# Fitting a nanobody to dihydrofolate reductase

The surface this nanobody covers on dihydrofolate reductase, from an unclassified Veillonella, combines a largely hydrophobic pocket, a loop along its rim and a neighboring patch of charged residues. The binder's CDR3 loop reaches into the pocket, while CDR1 and CDR2 lie against the surface outside. None of these binders has been made or tested, so structures and outcomes alike are predictions.

Target sequence: MLAMIVAVAENGVIGKDNQLIWRIPEDLAYFKQRTTGHVIIMGRKTLESLPFLLPNREHWVITSQLDYIPPYEGVKVFHSPEEAAQEAQDIELAYCIGGAQVYASMAPYADRLYVTELHRAFTGDVTFTEHTKPEWMEIERIPGAGQEDLSYDFVTYERRK

Starting nanobody: QVQLQESGGGLVQAGGSLRLSCAASRSIDSLLSMNWYRQPPGMQRELVATIFRTGDADYADSVKGRFTISRDRARNTVYLQMNSLKPEDTGVYYCNAEDGKNRFVPPKQYWGQGTQVTVSS

Structure prediction before any mutation:
């Protein structure tokens, strides 16, 4: 099964200049809890942003660069979203973790979305709006603890059949 | 590695103003946020103000409307303009930087040495 996991501002923003734009320790913990023990699927820039491979997770990278050599050992390389999605169907659970281009290309194959919905707009240049499409049904909403001037929910969506 | 140097602390009468500065050894555009903390006498360090890489700012309730965080990106410097100072604002003020690029790993934290602010009644 393929899922996508993302934190998104009220105005759809997920980042600026390919970097994080908010500080939410509870969301970091949520990401770790959900993804530990599973495959994580990402683009090249996301992989290269990591200071180390995340413990207890198998890393898959999607890149159009046919001669790409990952900066870490043990990374599985795919050159098409279709091939990654097909292999993800043979496993219990894989998480697409970004960036924006990988979210967009993997969205047709996803069965579930885990969206941290921030109830504040942020200035940014990269967006995610898949969960707002009519083919997605909200199945769970768990309020976050919140922080100074920022509330958020951990929301699960399933694809309508 | 980021080195942070605070300046601008001192003694001021209640109702007065001070401007704190924090110079960073690396481009502040490469950091997630720059922050001011304070430690009042006999109390724990508390967050006062944050400026994110985007320019967005957040403040503790106790200082809203009185304090303003700002930056000079060309000089890699962050400021805290403190107006209408109260004796309760007395403490050691620390500059802090968060270095983090993604939501997957905790940001690395860097601290300055602190600068004393004393507000007399």
């Amino acid at each position: 099964m393929l899922a996508m996991i993302v934190a998104v501002a009220e105005n759809g923003v997920i980042g600026k200049d390919n970097q994080l734009i908010w500080r939410i320790p509870e969301d970091l913990a949520y990401f770790k809890q959900r993804t530990t023990g599973h495959v994580i699927i990402m683009g090249r820039k996301t992989l290269e942003s990591l200071p180390f491979l995340l413990p207890n997770r198998e890393h898959w990278v999607i890149t159009s660069q046919l001669d790409y050599i990952p900066p870490y050992e043990g990374v599985k390389v795919f050159h098409s979203p279709e091939e990654a999605a097909q292999e993800a169907q043979d496993i219990e659970l894989a998480y697409c973790i970004g960036g924006a281009q990988v979210y967009a290309s993997m969205a047709p194959y996803a069965d579930r979305l885990y969206v941290t919905e921030l109830h504040r707009a942020f200035t940014g240049d990269v967006t995610f709006t898949e969960h707002t499409k009519p083919e997605w049904m909200e199945i769970e909403r768990i309020p976050g603890a919140g922080q100074e001037d920022l509330s958020y929910d951990f929301v699960t969506y399933e694809r309508r059949k | 590695q980021v080195q942070l140097q605070e300046s601008g602390g001192g003694l001021v009468q209640a109702g007065g103003s001070l401007r704190l500065s924090c110079a960073a050894s690396r481009s502040i555009d490469s950091l997630l946020s720059m922050n001011w903390y304070r430690q009042p006498p006999g109390m724990q360090r508390e967050l006062v103000a944050t400026i994110f890489r985007t320019g967005d700012a957040d403040y503790a309730d106790s200082v809203k409307g009185r304090f303003t965080i700002s930056r000079d990106r060309a000089r890699n410097t962050v400021y805290l303009q403190m107006n209408s100072l109260k004796p309760e604002d007395t403490g050691v003020y620390y500059c802090n930087a968060e270095d983090g690029k993604n939501r997957f790993v905790p940001p690395k934290q860097y601290w300055g040495q602190g600068t004393q602010v004393t507000v007399s009644s």

Numbering runs sequentially along each chain, without an antibody scheme. Each mutant is built on the best design so far, and its swaps carry forward only where stated.

## The pocket and its rim

Do R53A and F104L together leave binding intact?

Result: No, predicted binding is severely impaired. In the starting binder, R53 in CDR2 forms a salt bridge with target D17 and hydrogen-bonds to the target backbone at K16 and L20. F104 in CDR3 nestles among target F31, T46, L50, L54 and I97. The mutant cannot be placed reliably on the target. Both side chains shrink, and either swap could be responsible.

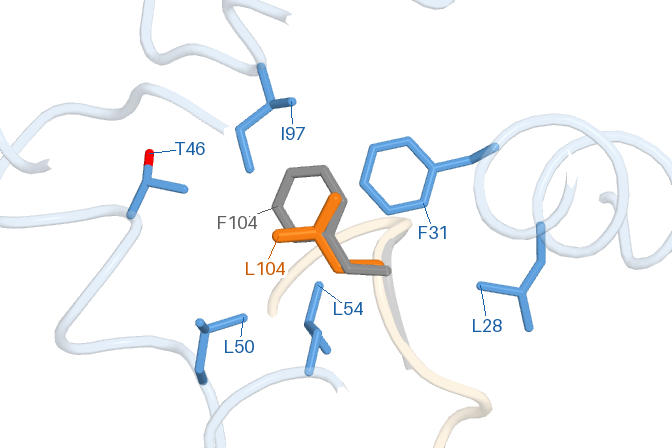
F104L among target L28, F31, T46, L50, L54 and I97, with the old side chain gray, the new one orange and target residues blue. In every panel, a dashed line is a polar contact in that particular model; the discussion ignores those that don't recur across predictions.

Which way does V105P move binding?

Result: Sharply downward, in the prediction. The binder's V105 rests against target P51 and F52, and with proline there no convincing complex emerges. Proline restricts the backbone and lacks an amide hydrogen, so it may distort CDR3.

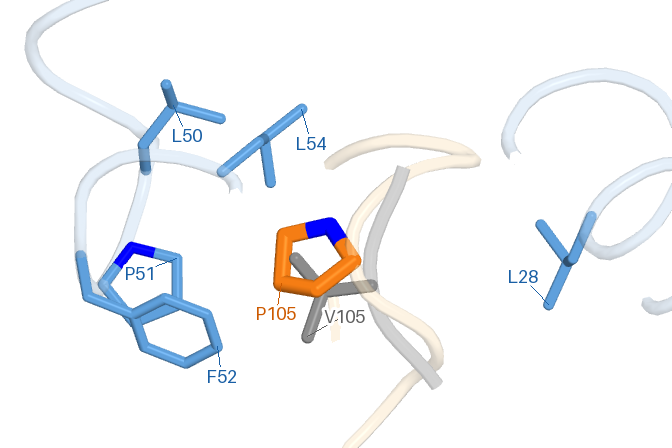
V105P beside target L50, P51, F52 and L54.

## The charged patch and the rim loop

Which binds more tightly, the D58I and K101R mutant or the best design so far?

Result: The mutant, by a large predicted margin, and both swaps carry forward. The binder's D58 in CDR2 pairs with target R120 but also sits near the negative target D149. Isoleucine gives up the salt bridge and lies against D149 without repulsion. In CDR3, R101 keeps the lysine's backbone hydrogen bond to target L20.

Elsewhere, binder L32, L47 and F52 gain contact with target W22, E148 and F122, respectively, while binder S33 loses its hydrogen bond to target R23. Relief of repulsion is a plausible explanation, but neither swap can be credited alone.

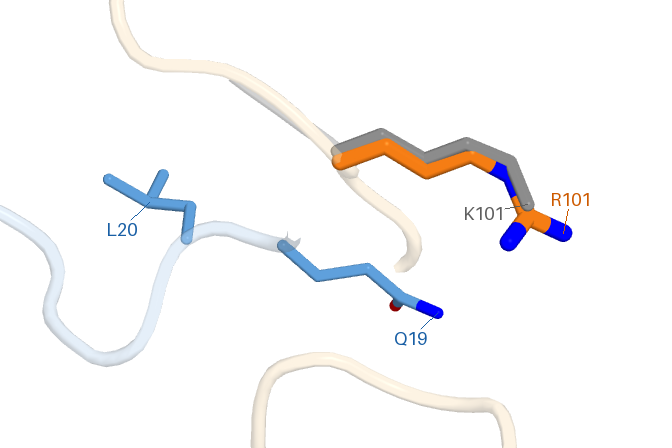
K101R beside target Q19 and L20.

## Around target R23

Does L32I strengthen the binder's hold?

Result: No, modelled binding gets much weaker. This CDR1 position still touches target L20, I21 and W22, and now reaches R23 too. However, binder N35 and T50 lose their hydrogen bonds to that arginine. Isoleucine branches closer to the backbone than leucine and may nudge it away from these partners.

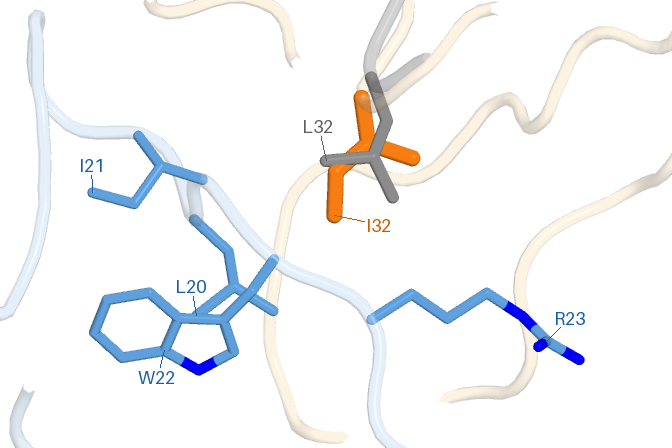
L32I against target L20, I21, W22 and R23.

Does binding survive N35Y and E98D unharmed?

Result: No, it is predicted to weaken. The binder's N35 in CDR1 hydrogen-bonds to target R23, and E98 in CDR3 forms a salt bridge with it. Their replacements only graze the arginine, and the bond from binder T50 disappears too. Tyrosine may be too bulky for this polar cluster, though the shorter aspartate could also contribute.

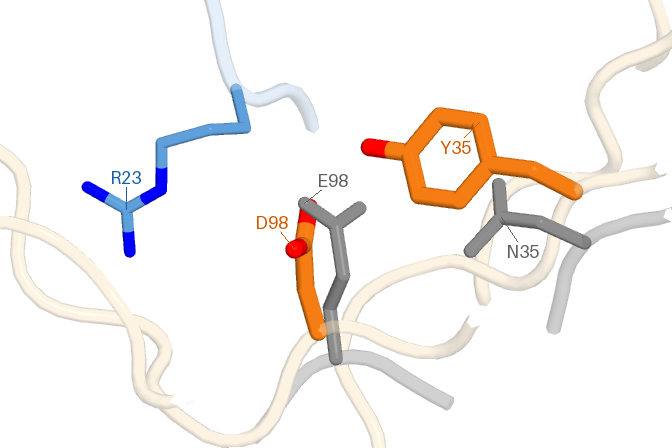
N35Y and E98D around target R23.

## Along the edges of the pocket

In which direction does V105Y shift binding?

Result: In neither, as computed binding is about the same. Tyrosine keeps the contacts with target P51 and F52, adds L50 and L54, and hydrogen-bonds to the target's F52 backbone. There seems to be room for a ring, but the added contacts bring no clear benefit, so valine stays.

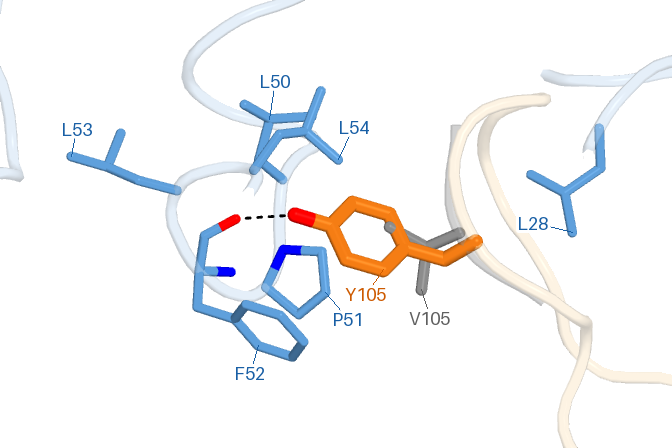
V105Y beside target L50, P51, F52 and L54.

Between the R101F and R103T mutant and the best design so far, which holds on better?

Result: The best design so far is predicted to. The binder's F101 only brushes the rim loop and loses the backbone hydrogen bond to target L20. Binder R103 reaches target V6 and A7 in the pocket and pairs with D27, whereas the short, neutral threonine touches only target L20. Either loss could account for the decline.

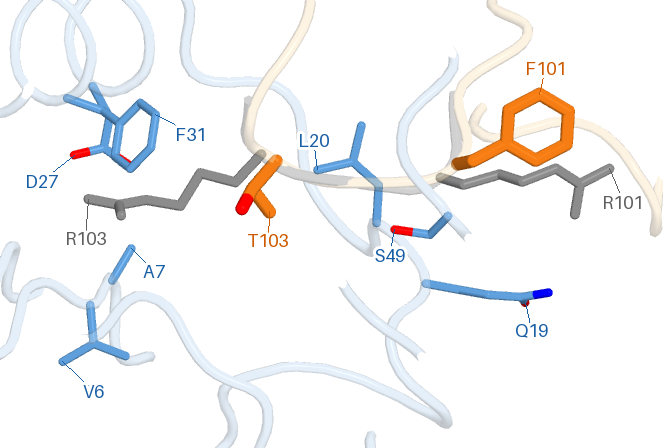
R101F and R103T with target V6, A7, Q19, L20 and D27.

Do R53T and D56S tighten the binder's grip?

Result: No, predicted binding falls steeply, with no dependable bound arrangement. Before these CDR2 swaps, R53 bonds to the rim loop's backbone and pairs with target D17, while D56 touches target F122 and hydrogen-bonds to the backbone of target T123. The shorter replacements may fail to reach these partners, but their effects cannot be separated.

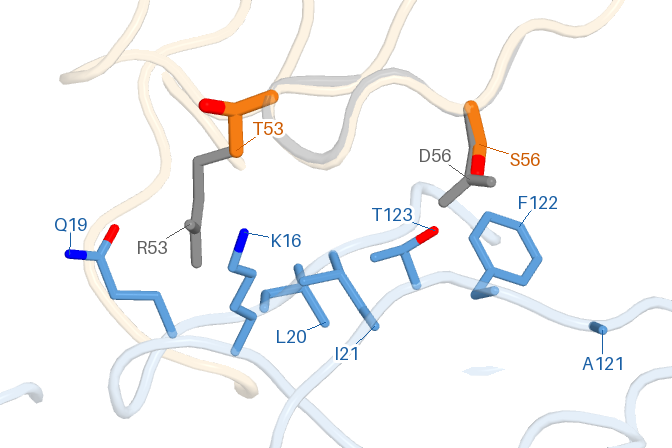
R53T and D56S laid onto the earlier design's pose, near target K16, Q19, L20, F122 and T123.

Do E98D and N102Q preserve binding?

Result: No, the pair is expected to impair it. The binder's D98 keeps the salt bridge to target R23 this time, but binder N35 and T50 lose their hydrogen bonds to it. In CDR3, the longer Q102 still bonds to target S49 but drops asparagine's bond to its backbone. Both swaps conserve chemistry, which suggests that length matters in at least one place.

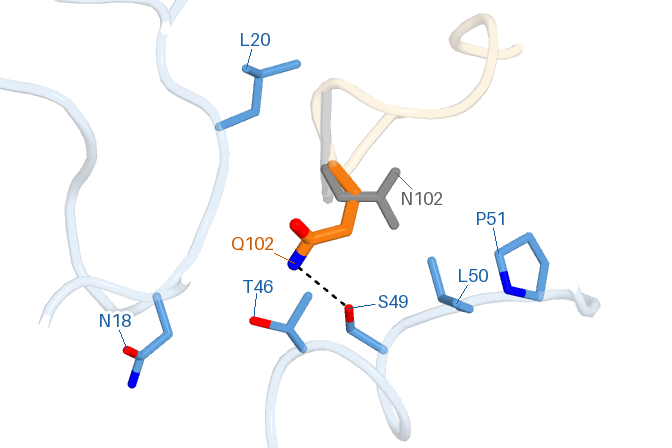
N102Q near target L20, T46, S49 and L50.

## The rim loop at target Q19 to I21

Does R53Y send binding up or down?

Result: Strongly up, by prediction, and the swap is kept. Tyrosine gives up the salt bridge with target D17 and the bonds to the target backbone at K16 and Q19. It retains the bond to target L20 and leans on I21. Binder R101 and R103 also gain hydrogen bonds, to target Q19 and the target's I97 backbone respectively. A ring with a polar tip appears to suit a site offering both hydrophobic surface and exposed backbone.

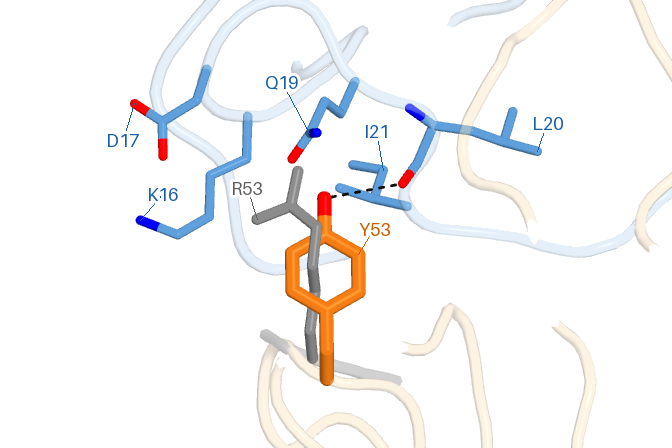
R53Y beside target K16, D17, Q19, L20 and I21.

Which is the tighter binder, the T54I mutant or the best design so far?

Result: The best design so far, by a wide computed margin. Threonine and isoleucine at this CDR2 position both touch target I21, so the contacts do not explain the drop.

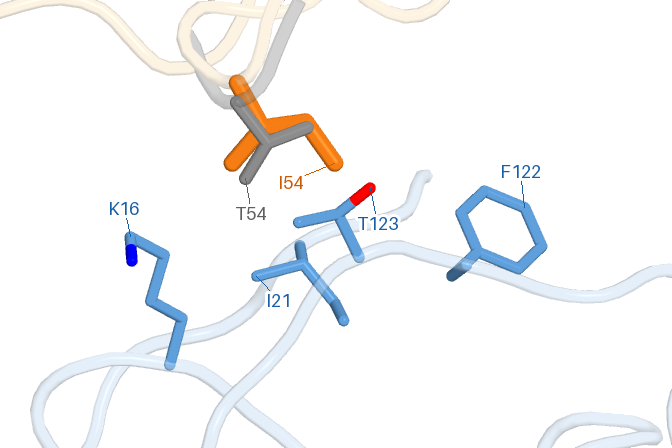
T54I near target K16, I21, F122 and T123.

Does R101T give the binder a firmer hold?

Result: No, predicted binding is far weaker, and the mutant's placement becomes uncertain. The binder's R101 lies along target Q19 and hydrogen-bonds to it, while pairing backbone to backbone with target L20. Lysine also supports that pairing and phenylalanine does not appear to, so a long, flexible, positive side chain may help seat the loop.

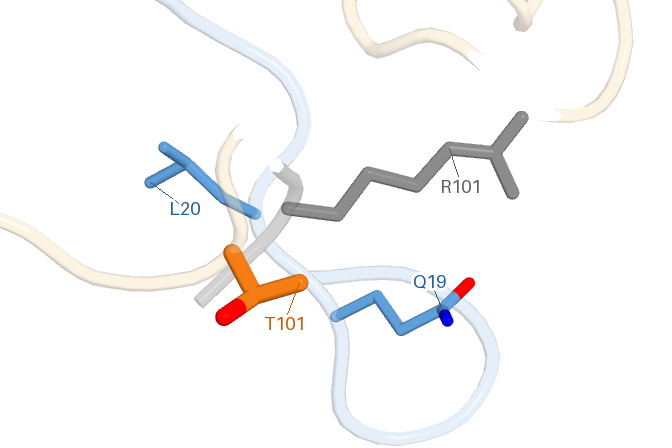
R101T laid onto the earlier design's pose, beside target Q19 and L20.

## The charged patch and the pocket interior

Do I58L and Y59H leave binding intact?

Result: Yes, and they improve it in the model, so both CDR2 swaps carry forward. Where I58 touches target E148 and D149, leucine spans target R120, E148 and L150. H59 adds a backbone-to-backbone hydrogen bond with target D149, and binder T50 gains bonds to target E148. This stretch seems to sit more snugly, though either swap could be the cause.

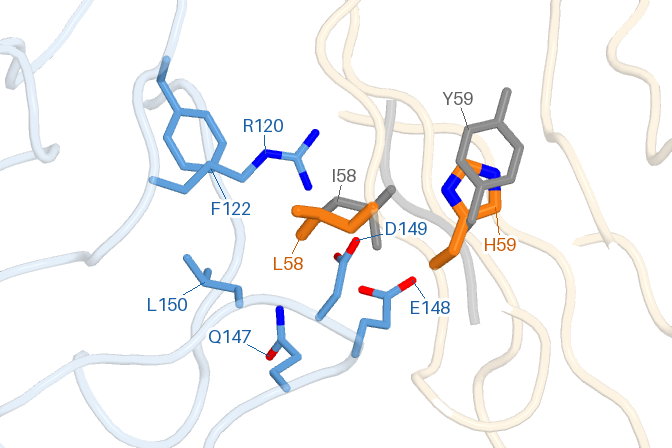
I58L and Y59H against target R120, E148, D149 and L150.

Which way does binding move with H59D and R103Y?

Result: Predicted binding stays about level, and neither swap is kept. The binder's D59 preserves the backbone bonds to target D149 but brings a like charge close to it. Binder R103 hydrogen-bonds to the target's Y103 and its backbone at I5 and I97, while the new tyrosine bonds to the target backbone at I14 and Q19. Both swaps may be tolerated, or their effects may cancel.

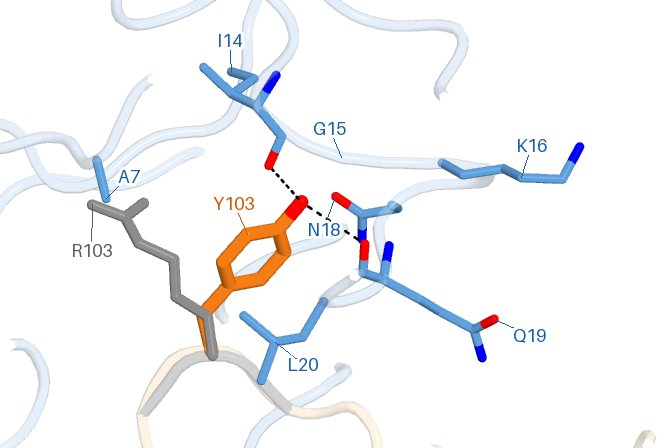
R103Y near target A7, I14, Q19 and L20.

Set L58T against the best design so far: which binds more tightly?

Result: The best design so far has the better predicted binding. Threonine touches only target D149, giving up leucine's contacts with target R120, E148 and L150. Binder T50 loses its bonds to target E148, and binder H59 loses its backbone pairing with target D149. Leucine's nonpolar bulk probably helps position these neighbors.

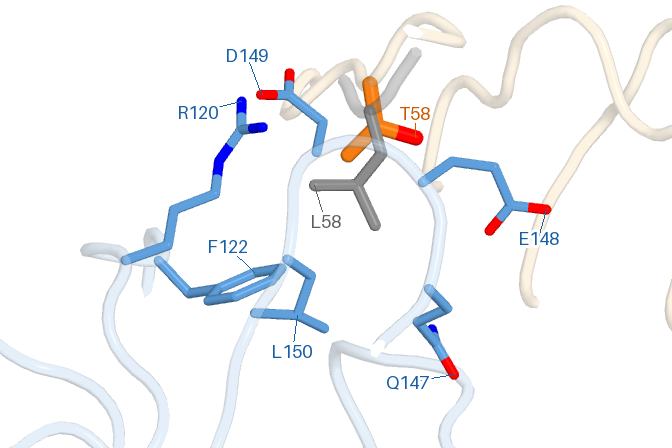
L58T beside target R120, E148, D149 and L150.

## What this surface asks of a binder

The best design overall carries R53Y, D58L, Y59H and K101R. It is predicted to bind far better than the start, with a confidently modelled interface.

Final nanobody: QVQLQESGGGLVQAGGSLRLSCAASRSIDSLLSMNWYRQPPGMQRELVATIFYTGDALHADSVKGRFTISRDRARNTVYLQMNSLKPEDTGVYYCNAEDGRNRFVPPKQYWGQGTQVTVSS

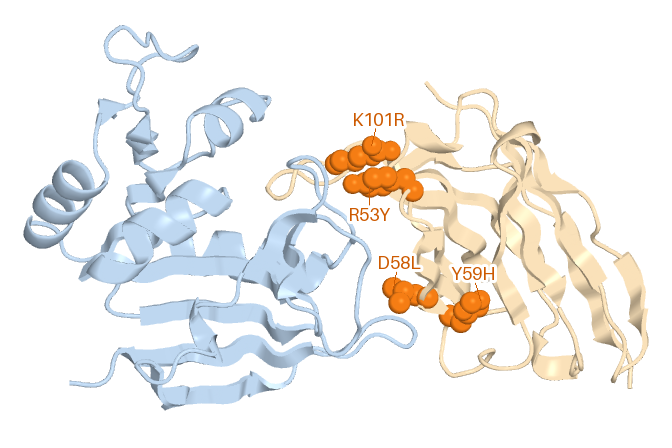
The whole final complex, with the target pale blue, the binder pale orange and side chains that differ from the start as orange spheres.

In the pocket, the predictions favor a CDR3 that sets F104 against the hydrophobic wall and offers a large hydrogen-bonding side chain at 103, although neither position is varied alone. Binder position 105 accepts valine or tyrosine, while proline is best avoided.

Along the rim, they favor tyrosine at binder position 53, arginine at 101, leucine at 32 and threonine at 54. Isoleucine at either of the last two is costly. Binder N35, T50 and E98 are best left around target R23, since every mutant modelled without the N35 and T50 bonds fares worse.

At the charged patch, the predictions favor a nonpolar side chain such as leucine at binder position 58 over a small polar one, with backbone hydrogen bonds from 59. Throughout, keeping well-placed hydrogen bonds appears to matter more than simply adding contacts.